Nanobody substitutions against a tautomerase-like protein

The target is a 4-oxalocrotonate tautomerase-like domain-containing protein from Betaproteobacteria, possibly represented here by a single domain.

Target sequence: MPILMLKIAPLQNPERYQALAAALTRLTADILGKRAEVTAVVIDDLPRARWWVGGGAVQGATALLEIGITAGTNTEAEKARFIDAAYRELQRQLAPDGGFELASYVTVRELPATDWGYGGRTQRARQLARSTA

Starting nanobody: QVQLVESGGGLVQAGDSLRLSCAASGLTSDDYAMGWFRQAPGREREFVASILLSTGKKYGTDSVKGRFAISRDNAKNTMYLQMNSLKPEDTAVYYCAAWDAFLDEKDLDYWGQGTQVTVSS

Modelled complex:
Amino acid sequence: MPILMLKIAPLQNPERYQALAAALTRLTADILGKRAEVTAVVIDDLPRARWWVGGGAVQGATALLEIGITAGTNTEAEKARFIDAAYRELQRQLAPDGGFELASYVTVRELPATDWGYGGRTQRARQLARSTA
Amino acid sequence: QVQLVESGGGLVQAGDSLRLSCAASGLTSDDYAMGWFRQAPGREREFVASILLSTGKKYGTDSVKGRFAISRDNAKNTMYLQMNSLKPEDTAVYYCAAWDAFLDEKDLDYWGQGTQVTVSS
Repeated sequence: MPILMLKIAPLQNPERYQALAAALTRLTADILGKRAEVTAVVIDDLPRARWWVGGGAVQGATALLEIGITAGTNTEAEKARFIDAAYRELQRQLAPDGGFELASYVTVRELPATDWGYGGRTQRARQLARSTA
Repeated sequence: QVQLVESGGGLVQAGDSLRLSCAASGLTSDDYAMGWFRQAPGREREFVASILLSTGKKYGTDSVKGRFAISRDNAKNTMYLQMNSLKPEDTAVYYCAAWDAFLDEKDLDYWGQGTQVTVSS
């Protein structure tokens, strides 16, 4: 169900992309209770020279993760746990020896059920169809 | 209207294999996924594996990767969990479930009654 948009620096290899996608899918399912089979993870990587914090190019590894979820389907505590766990997993994979950029952000974007969907139907329309079935 | 009936649980020794079955009826849409969850005593129910009915795409948790395989027969009303190289930590009640893959509301999920798997050392 959710969409994860991940940007990372420095450039990585295909094995790393697979490991990141698998780990983020698992955390999304385990912590937020989301459907693993339709969890999408999109990964872009960049050289460090194109990533800037405080006006300077980053010296270590870094990441920006945004997850889109349907509003009202997770508690504040679950979102806090996900933000922490996702940050630590990104740090573990991208900078196991230290130097992970502290300004590596994890964002949870809550979307009204009327305002997103897939298969040509809003999440609200799917909710109603299942509730009245 | 959706009904799920598990079978195939039992007592086995570490290293053994076991195949769980889930017979499903009343699934009227390809939007469903089917899958297996397990719950050991005193622990929260944990996801094991799932299959998306529209594409056959499969997912599994890391702790069983390479050991458990989910499948569905050509009739598409029975799902299986092949469990190989069983370990004592796999001991749990295994539940079959079905859910709309595109909805996150857990109260709309369908659950079987569970089948016990016990793995002795």

The target's site combines loop residues, including Lys34, Arg35, Glu37, Val38 and Tyr118, with Thr70 on a strand and the helical Gln123, Arg126, Gln127 and Arg130. Numbering runs sequentially along each chain rather than following an antibody scheme. Every structure and binding outcome here is computed, not measured.

1. Q: The binder's CDR3 residue Asp104 lies against target Met1 and forms a salt bridge with Lys34. Is p.Asp104Gly predicted to bind better or worse than the starting design?

A: Worse, so Asp104 stays. The variant cannot be placed reliably on the target. Glycine removes the charge that pairs with target Lys34 and may also loosen the loop.

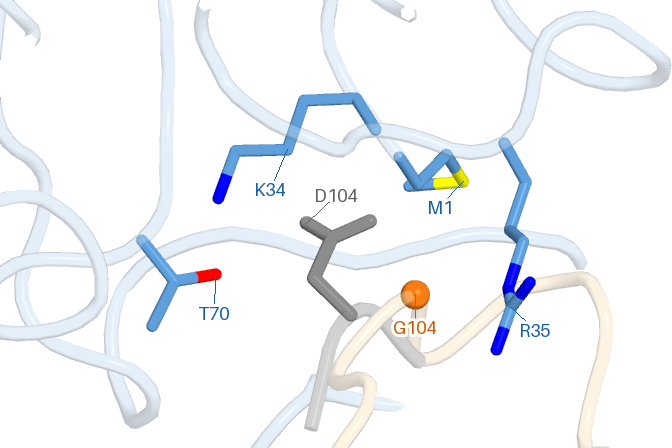
The p.Asp104Gly site, with the old side chain gray, the new residue orange, and target Met1, Lys34, Arg35 and Thr70 blue. Each close-up shows one of several predicted models, with close polar atoms joined by dashes; a bond that most other predictions lack is treated as absent in the text.

2. Q: The binder's Phe102, in CDR3, rests on target Val38, Tyr118 and Arg126, while its backbone hydrogen-bonds to Tyr118 and Gln123. Does p.Phe102Pro reduce predicted affinity?

A: No, it raises it greatly and is carried forward. Proline still meets target Tyr118 and Arg126 and keeps the Gln123 bond. The binder's Asp104 gains hydrogen bonds to target Thr70, although its Tyr32 and Asp100 leave target Arg130. Proline's constrained backbone may favor a loop shape that fits better.

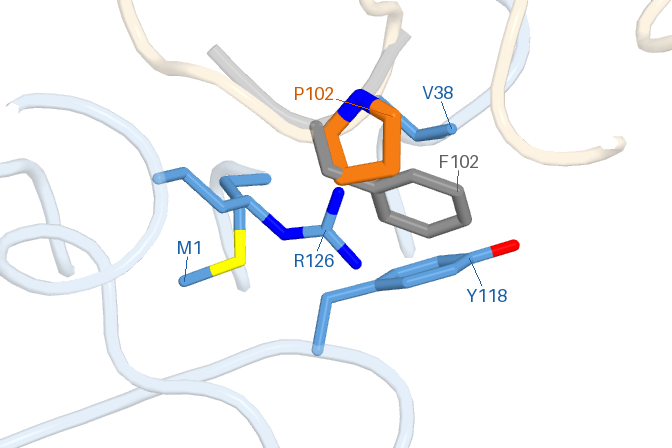
The p.Phe102Pro site with target Met1, Val38, Tyr118 and Arg126.

3. Q: The binder's Tyr59, in CDR2, contacts target Ala36; its Trp99, in CDR3, contacts target Arg35 and hydrogen-bonds to Glu37. Would p.Tyr59Phe + p.Trp99Ile hurt the binder's grip?

A: Yes, predicted binding weakens sharply, and the pair is dropped. No dependable pose emerges. Isoleucine lacks tryptophan's flat ring and hydrogen-bond donor, a plausible cost, but losing the tyrosine hydroxyl could also matter.

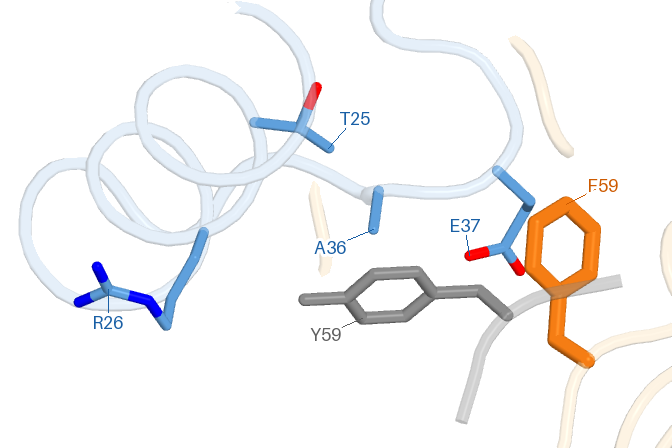
The p.Tyr59Phe site with target Thr25, Arg26, Ala36 and Glu37.

4. Q: In CDR3, the binder's Leu103 lies along target Arg126, Gln127 and Arg130, while its Asp104 pairs with target Lys34 and hydrogen-bonds to Thr70. Does p.Leu103Phe + p.Asp104Gln improve or worsen modelled binding?

A: It worsens it, and neither substitution is kept. Phenylalanine meets the same partners as leucine. Glutamine reaches target Met1 and Trp116 but forfeits the Lys34 salt bridge. Charge may matter more than extra contact here, though the two substitutions' effects cannot be separated.

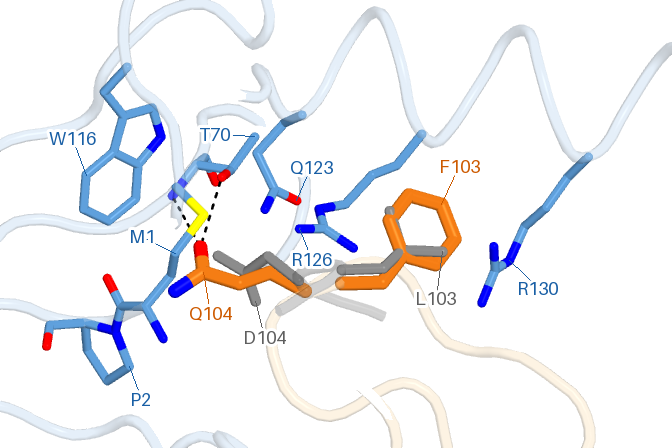
The p.Leu103Phe + p.Asp104Gln sites with target Met1, Thr70, Trp116, Arg126 and Arg130.

5. Q: The binder's Trp99 engages target Arg35 and Glu37, while its CDR3 Leu108 only grazes target Arg35 and Arg130. Would you expect p.Trp99Tyr + p.Leu108Gln to help engagement?

A: Yes, it is predicted to help, and this becomes the best design so far. Tyrosine preserves tryptophan's interactions and also presses against target Glu37; glutamine settles against target Arg130. A smaller aromatic donor and a polar replacement for leucine may both suit this charged surface.

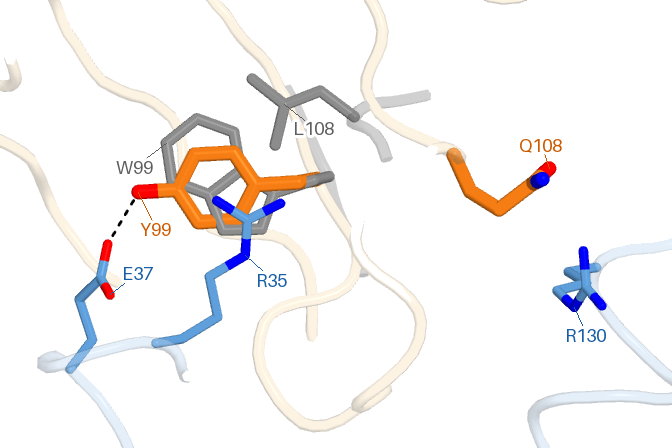
The p.Trp99Tyr + p.Leu108Gln sites with target Arg35, Glu37 and Arg130.

6. Q: The binder's Ser50, in CDR2, touches and hydrogen-bonds to target Glu37. Is p.Ser50Trp likely to gain or lose affinity?

A: A large loss is predicted, so serine stays. Tryptophan touches target Glu37 without the hydrogen bond, and the binder's Tyr59 loses target Ala36. The bulky ring probably crowds a spot suited to a small hydroxyl.

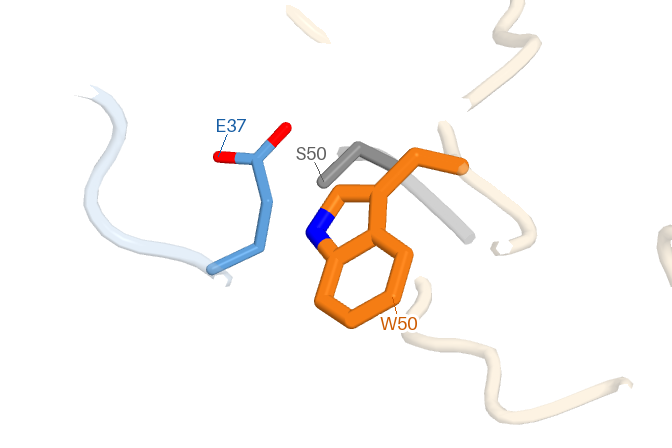
The p.Ser50Trp site with target Glu37.

7. Q: The binder's Pro102 rests on target Tyr118 and Arg126, and its Asp104 bonds with target Met1, Lys34, Thr70 and Gln123. Is p.Pro102Leu + p.Asp104Gln predicted to bind better or worse than the best design so far?

A: Far worse, and it is set aside. Leucine adds contact with target Val38, but glutamine offers target Lys34 a hydrogen bond instead of a salt bridge. The binder's Asp100 also loses its bridge to target Arg126. Lost charge pairing and a looser loop could each contribute.

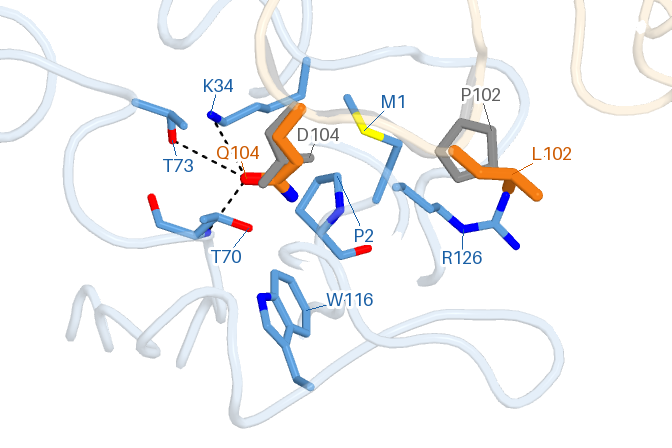
The p.Pro102Leu + p.Asp104Gln sites with target Met1, Lys34, Thr70, Trp116 and Arg126.

8. Q: The binder's CDR3 Ala101 brushes target Arg35 and Val38, while its Pro102 meets target Tyr118 and Arg126. Does p.Ala101Thr + p.Pro102Tyr reduce affinity?

A: Yes, computed affinity falls steeply, and both old residues remain. The binding pose is uncertain, leaving no contacts to interpret. Added bulk or the loss of proline may disturb the loop.

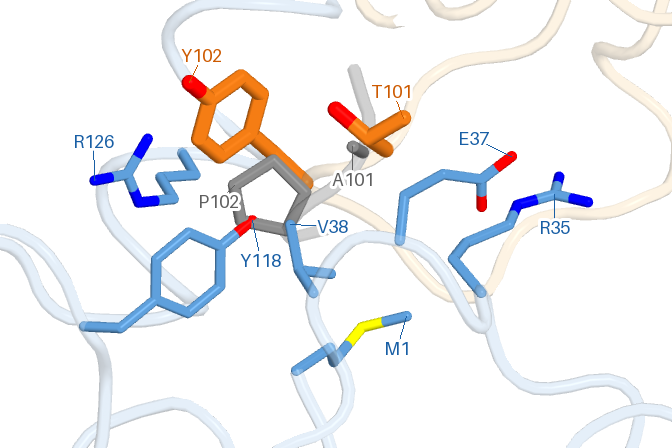
The p.Ala101Thr + p.Pro102Tyr sites with target Arg35, Val38, Tyr118 and Arg126.

9. Q: The binder's Tyr99 engages target Arg35 and Glu37, and its CDR3 Lys106 touches target Gly33. Would p.Tyr99Glu + p.Lys106Arg hurt binding?

A: Yes, severely in the prediction, so the pair is discarded. No trustworthy arrangement is found. Glutamate removes the ring and may repel target Glu37, though the more conservative arginine substitution could share the blame.

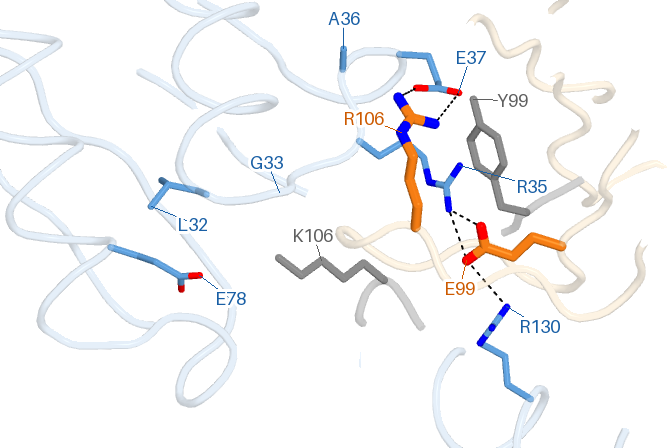
The p.Tyr99Glu + p.Lys106Arg sites with target Gly33, Arg35 and Glu37.

10. Q: The binder's Pro102 contacts target Tyr118 and Arg126, with a backbone hydrogen bond to Gln123. Does p.Pro102Phe improve or worsen modelled binding?

A: It worsens it greatly, so proline stays. Phenylalanine regains target Val38, but the binder's Asp104 loses its bond to the target's Met1 backbone and its packing against Gln123. This reversal of variant 2 suggests that loop shape outweighs hydrophobic bulk here.

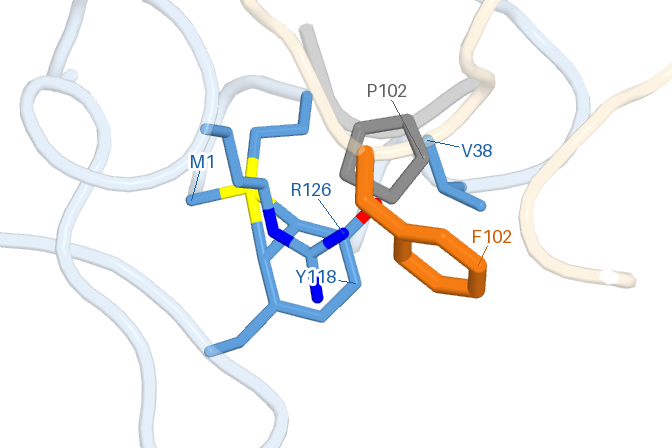
The p.Pro102Phe site with target Met1, Val38, Tyr118 and Arg126.

11. Q: The binder's CDR2 Leu52 skims target Tyr118, and its CDR3 Asp100 forms a salt bridge with target Arg126. Would you expect p.Leu52His + p.Asp100Met to help engagement?

A: No, it is predicted to hinder it badly, and neither is retained. The variant has no reliable placement. Methionine cannot supply the salt bridge, a likely cost, while histidine's share is unknown.

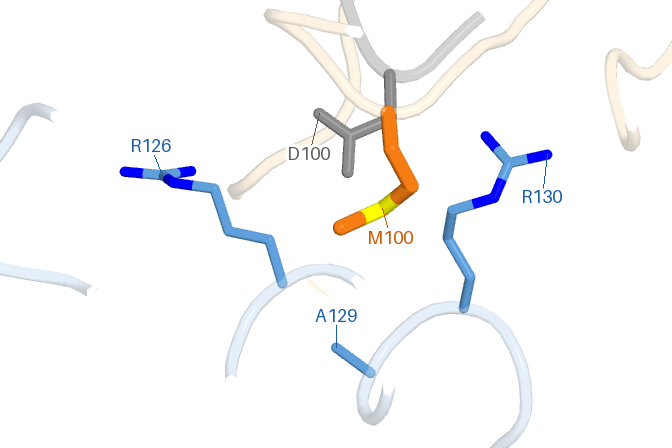
The p.Asp100Met site with target Arg126, Ala129 and Arg130.

12. Q: The binder's Leu103 lies against target Arg126, Gln127 and Arg130; its CDR3 Tyr110 has no consistent target partner. Is p.Leu103Met + p.Tyr110Arg likely to gain or lose affinity?

A: A gain is predicted, and both are carried forward. Methionine keeps target Arg126 and Arg130, while the new arginine makes no lasting contact. The binder's Ala33 and Tyr59 now meet target Glu37, and its Asp104 gains a bond to target Gln123 while losing those to the Met1 and Thr70 backbones. The interface may resettle, but these contacts do not clearly explain the gain.

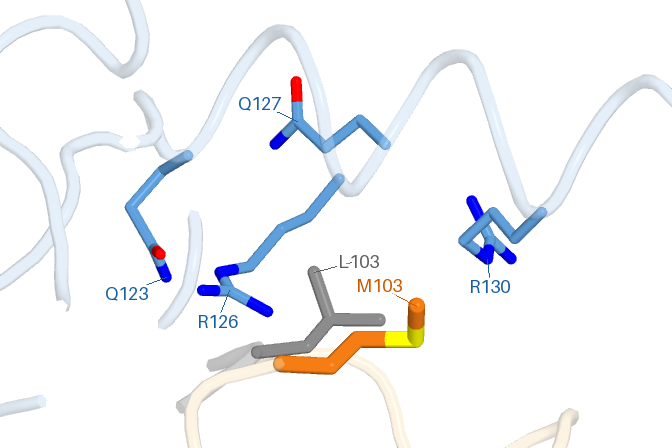
The p.Leu103Met site with target Gln123, Arg126, Gln127 and Arg130.

13. Q: The binder's Tyr99 sits against target Arg35 and Glu37, and its Pro102 against target Tyr118 and Arg126. Is p.Tyr99Arg + p.Pro102Phe predicted to bind better or worse than the best design so far?

A: Far worse, with no credible pose, so it is dropped. Arginine could pair with target Glu37 but might repel Arg35. Since phenylalanine alone is costly in variant 10, this says little about arginine itself.

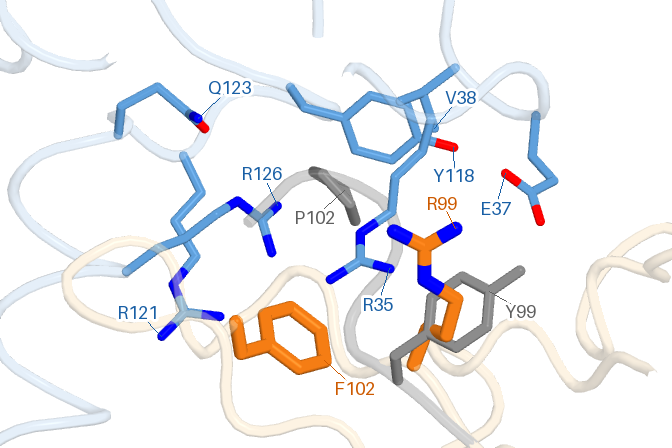
The p.Tyr99Arg + p.Pro102Phe variant laid onto the earlier design's pose, with target Arg35, Glu37, Tyr118 and Arg126.

14. Q: The binder's Tyr99 leans on target Arg35 and Glu37 and hydrogen-bonds to the latter. Does p.Tyr99Asn reduce affinity?

A: Yes, predicted affinity drops sharply, and tyrosine stays. The pose is unresolved. Asparagine can donate hydrogen bonds but probably lacks the reach and flat surface that tyrosine and tryptophan provide.

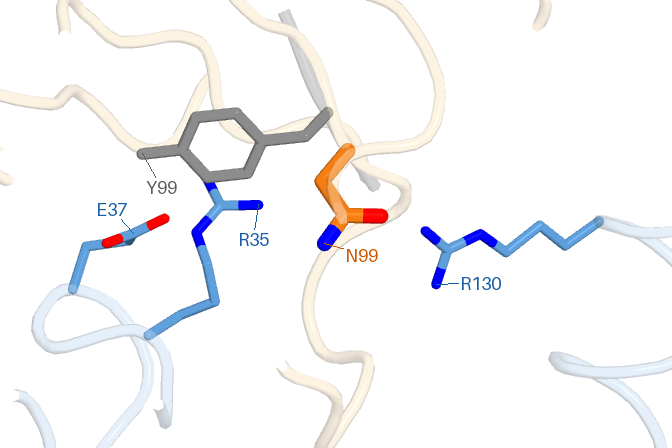
The p.Tyr99Asn site with target Arg35, Glu37 and Arg130.

15. Q: In CDR3, the binder's Glu105 hydrogen-bonds to target Gln127 and touches Arg130, which forms a salt bridge with the binder's Asp107. Would p.Glu105Asp + p.Asp107Asn hurt the binder's grip?

A: Yes, modelled binding weakens greatly, and the pair is rejected. Neither new residue holds a consistent target contact. Shortening one acid and neutralizing the other probably loosens the hold on the helix, though their separate costs are unknown.

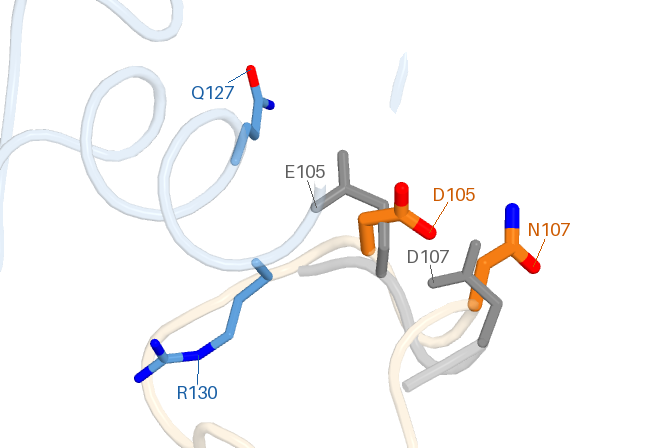
The p.Glu105Asp + p.Asp107Asn sites with target Gln127 and Arg130.

The best design overall is variant 12, carrying p.Trp99Tyr + p.Phe102Pro + p.Leu103Met + p.Leu108Gln + p.Tyr110Arg. It is predicted to bind far better than the start, with a confidently modelled interface.

Final sequence: QVQLVESGGGLVQAGDSLRLSCAASGLTSDDYAMGWFRQAPGREREFVASILLSTGKKYGTDSVKGRFAISRDNAKNTMYLQMNSLKPEDTAVYYCAAYDAPMDEKDQDRWGQGTQVTVSS

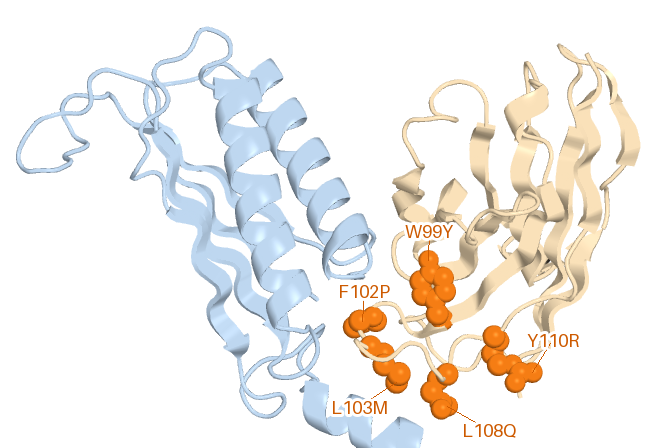
The final complex, with the target pale blue, the binder pale orange and side chains that differ from the start as orange spheres.

The predictions favor an interface carried mainly by CDR3. The clearest preferences are proline at binder position 102, against target Tyr118 and Arg126, and an aromatic hydrogen-bond donor at binder position 99, against target Arg35 and Glu37. A small hydroxyl at binder position 50 also suits target Glu37.

They also favor acids facing the target's basic residues: binder Asp104 pairs with target Lys34, binder Asp31 and Asp100 with target Arg126, binder Asp107 with target Arg130, and binder Asp109 with target Arg35. Of these, only Asp104 is tested alone. The binder's Met103, Glu105 and Gln108 line the helix, with support only from paired substitutions.

What they disfavor in the binder is bulk at 50, losing the ring at 99, replacing Pro102, and neutralizing or shortening the CDR3 acids that reach the target, even when a replacement adds contacts.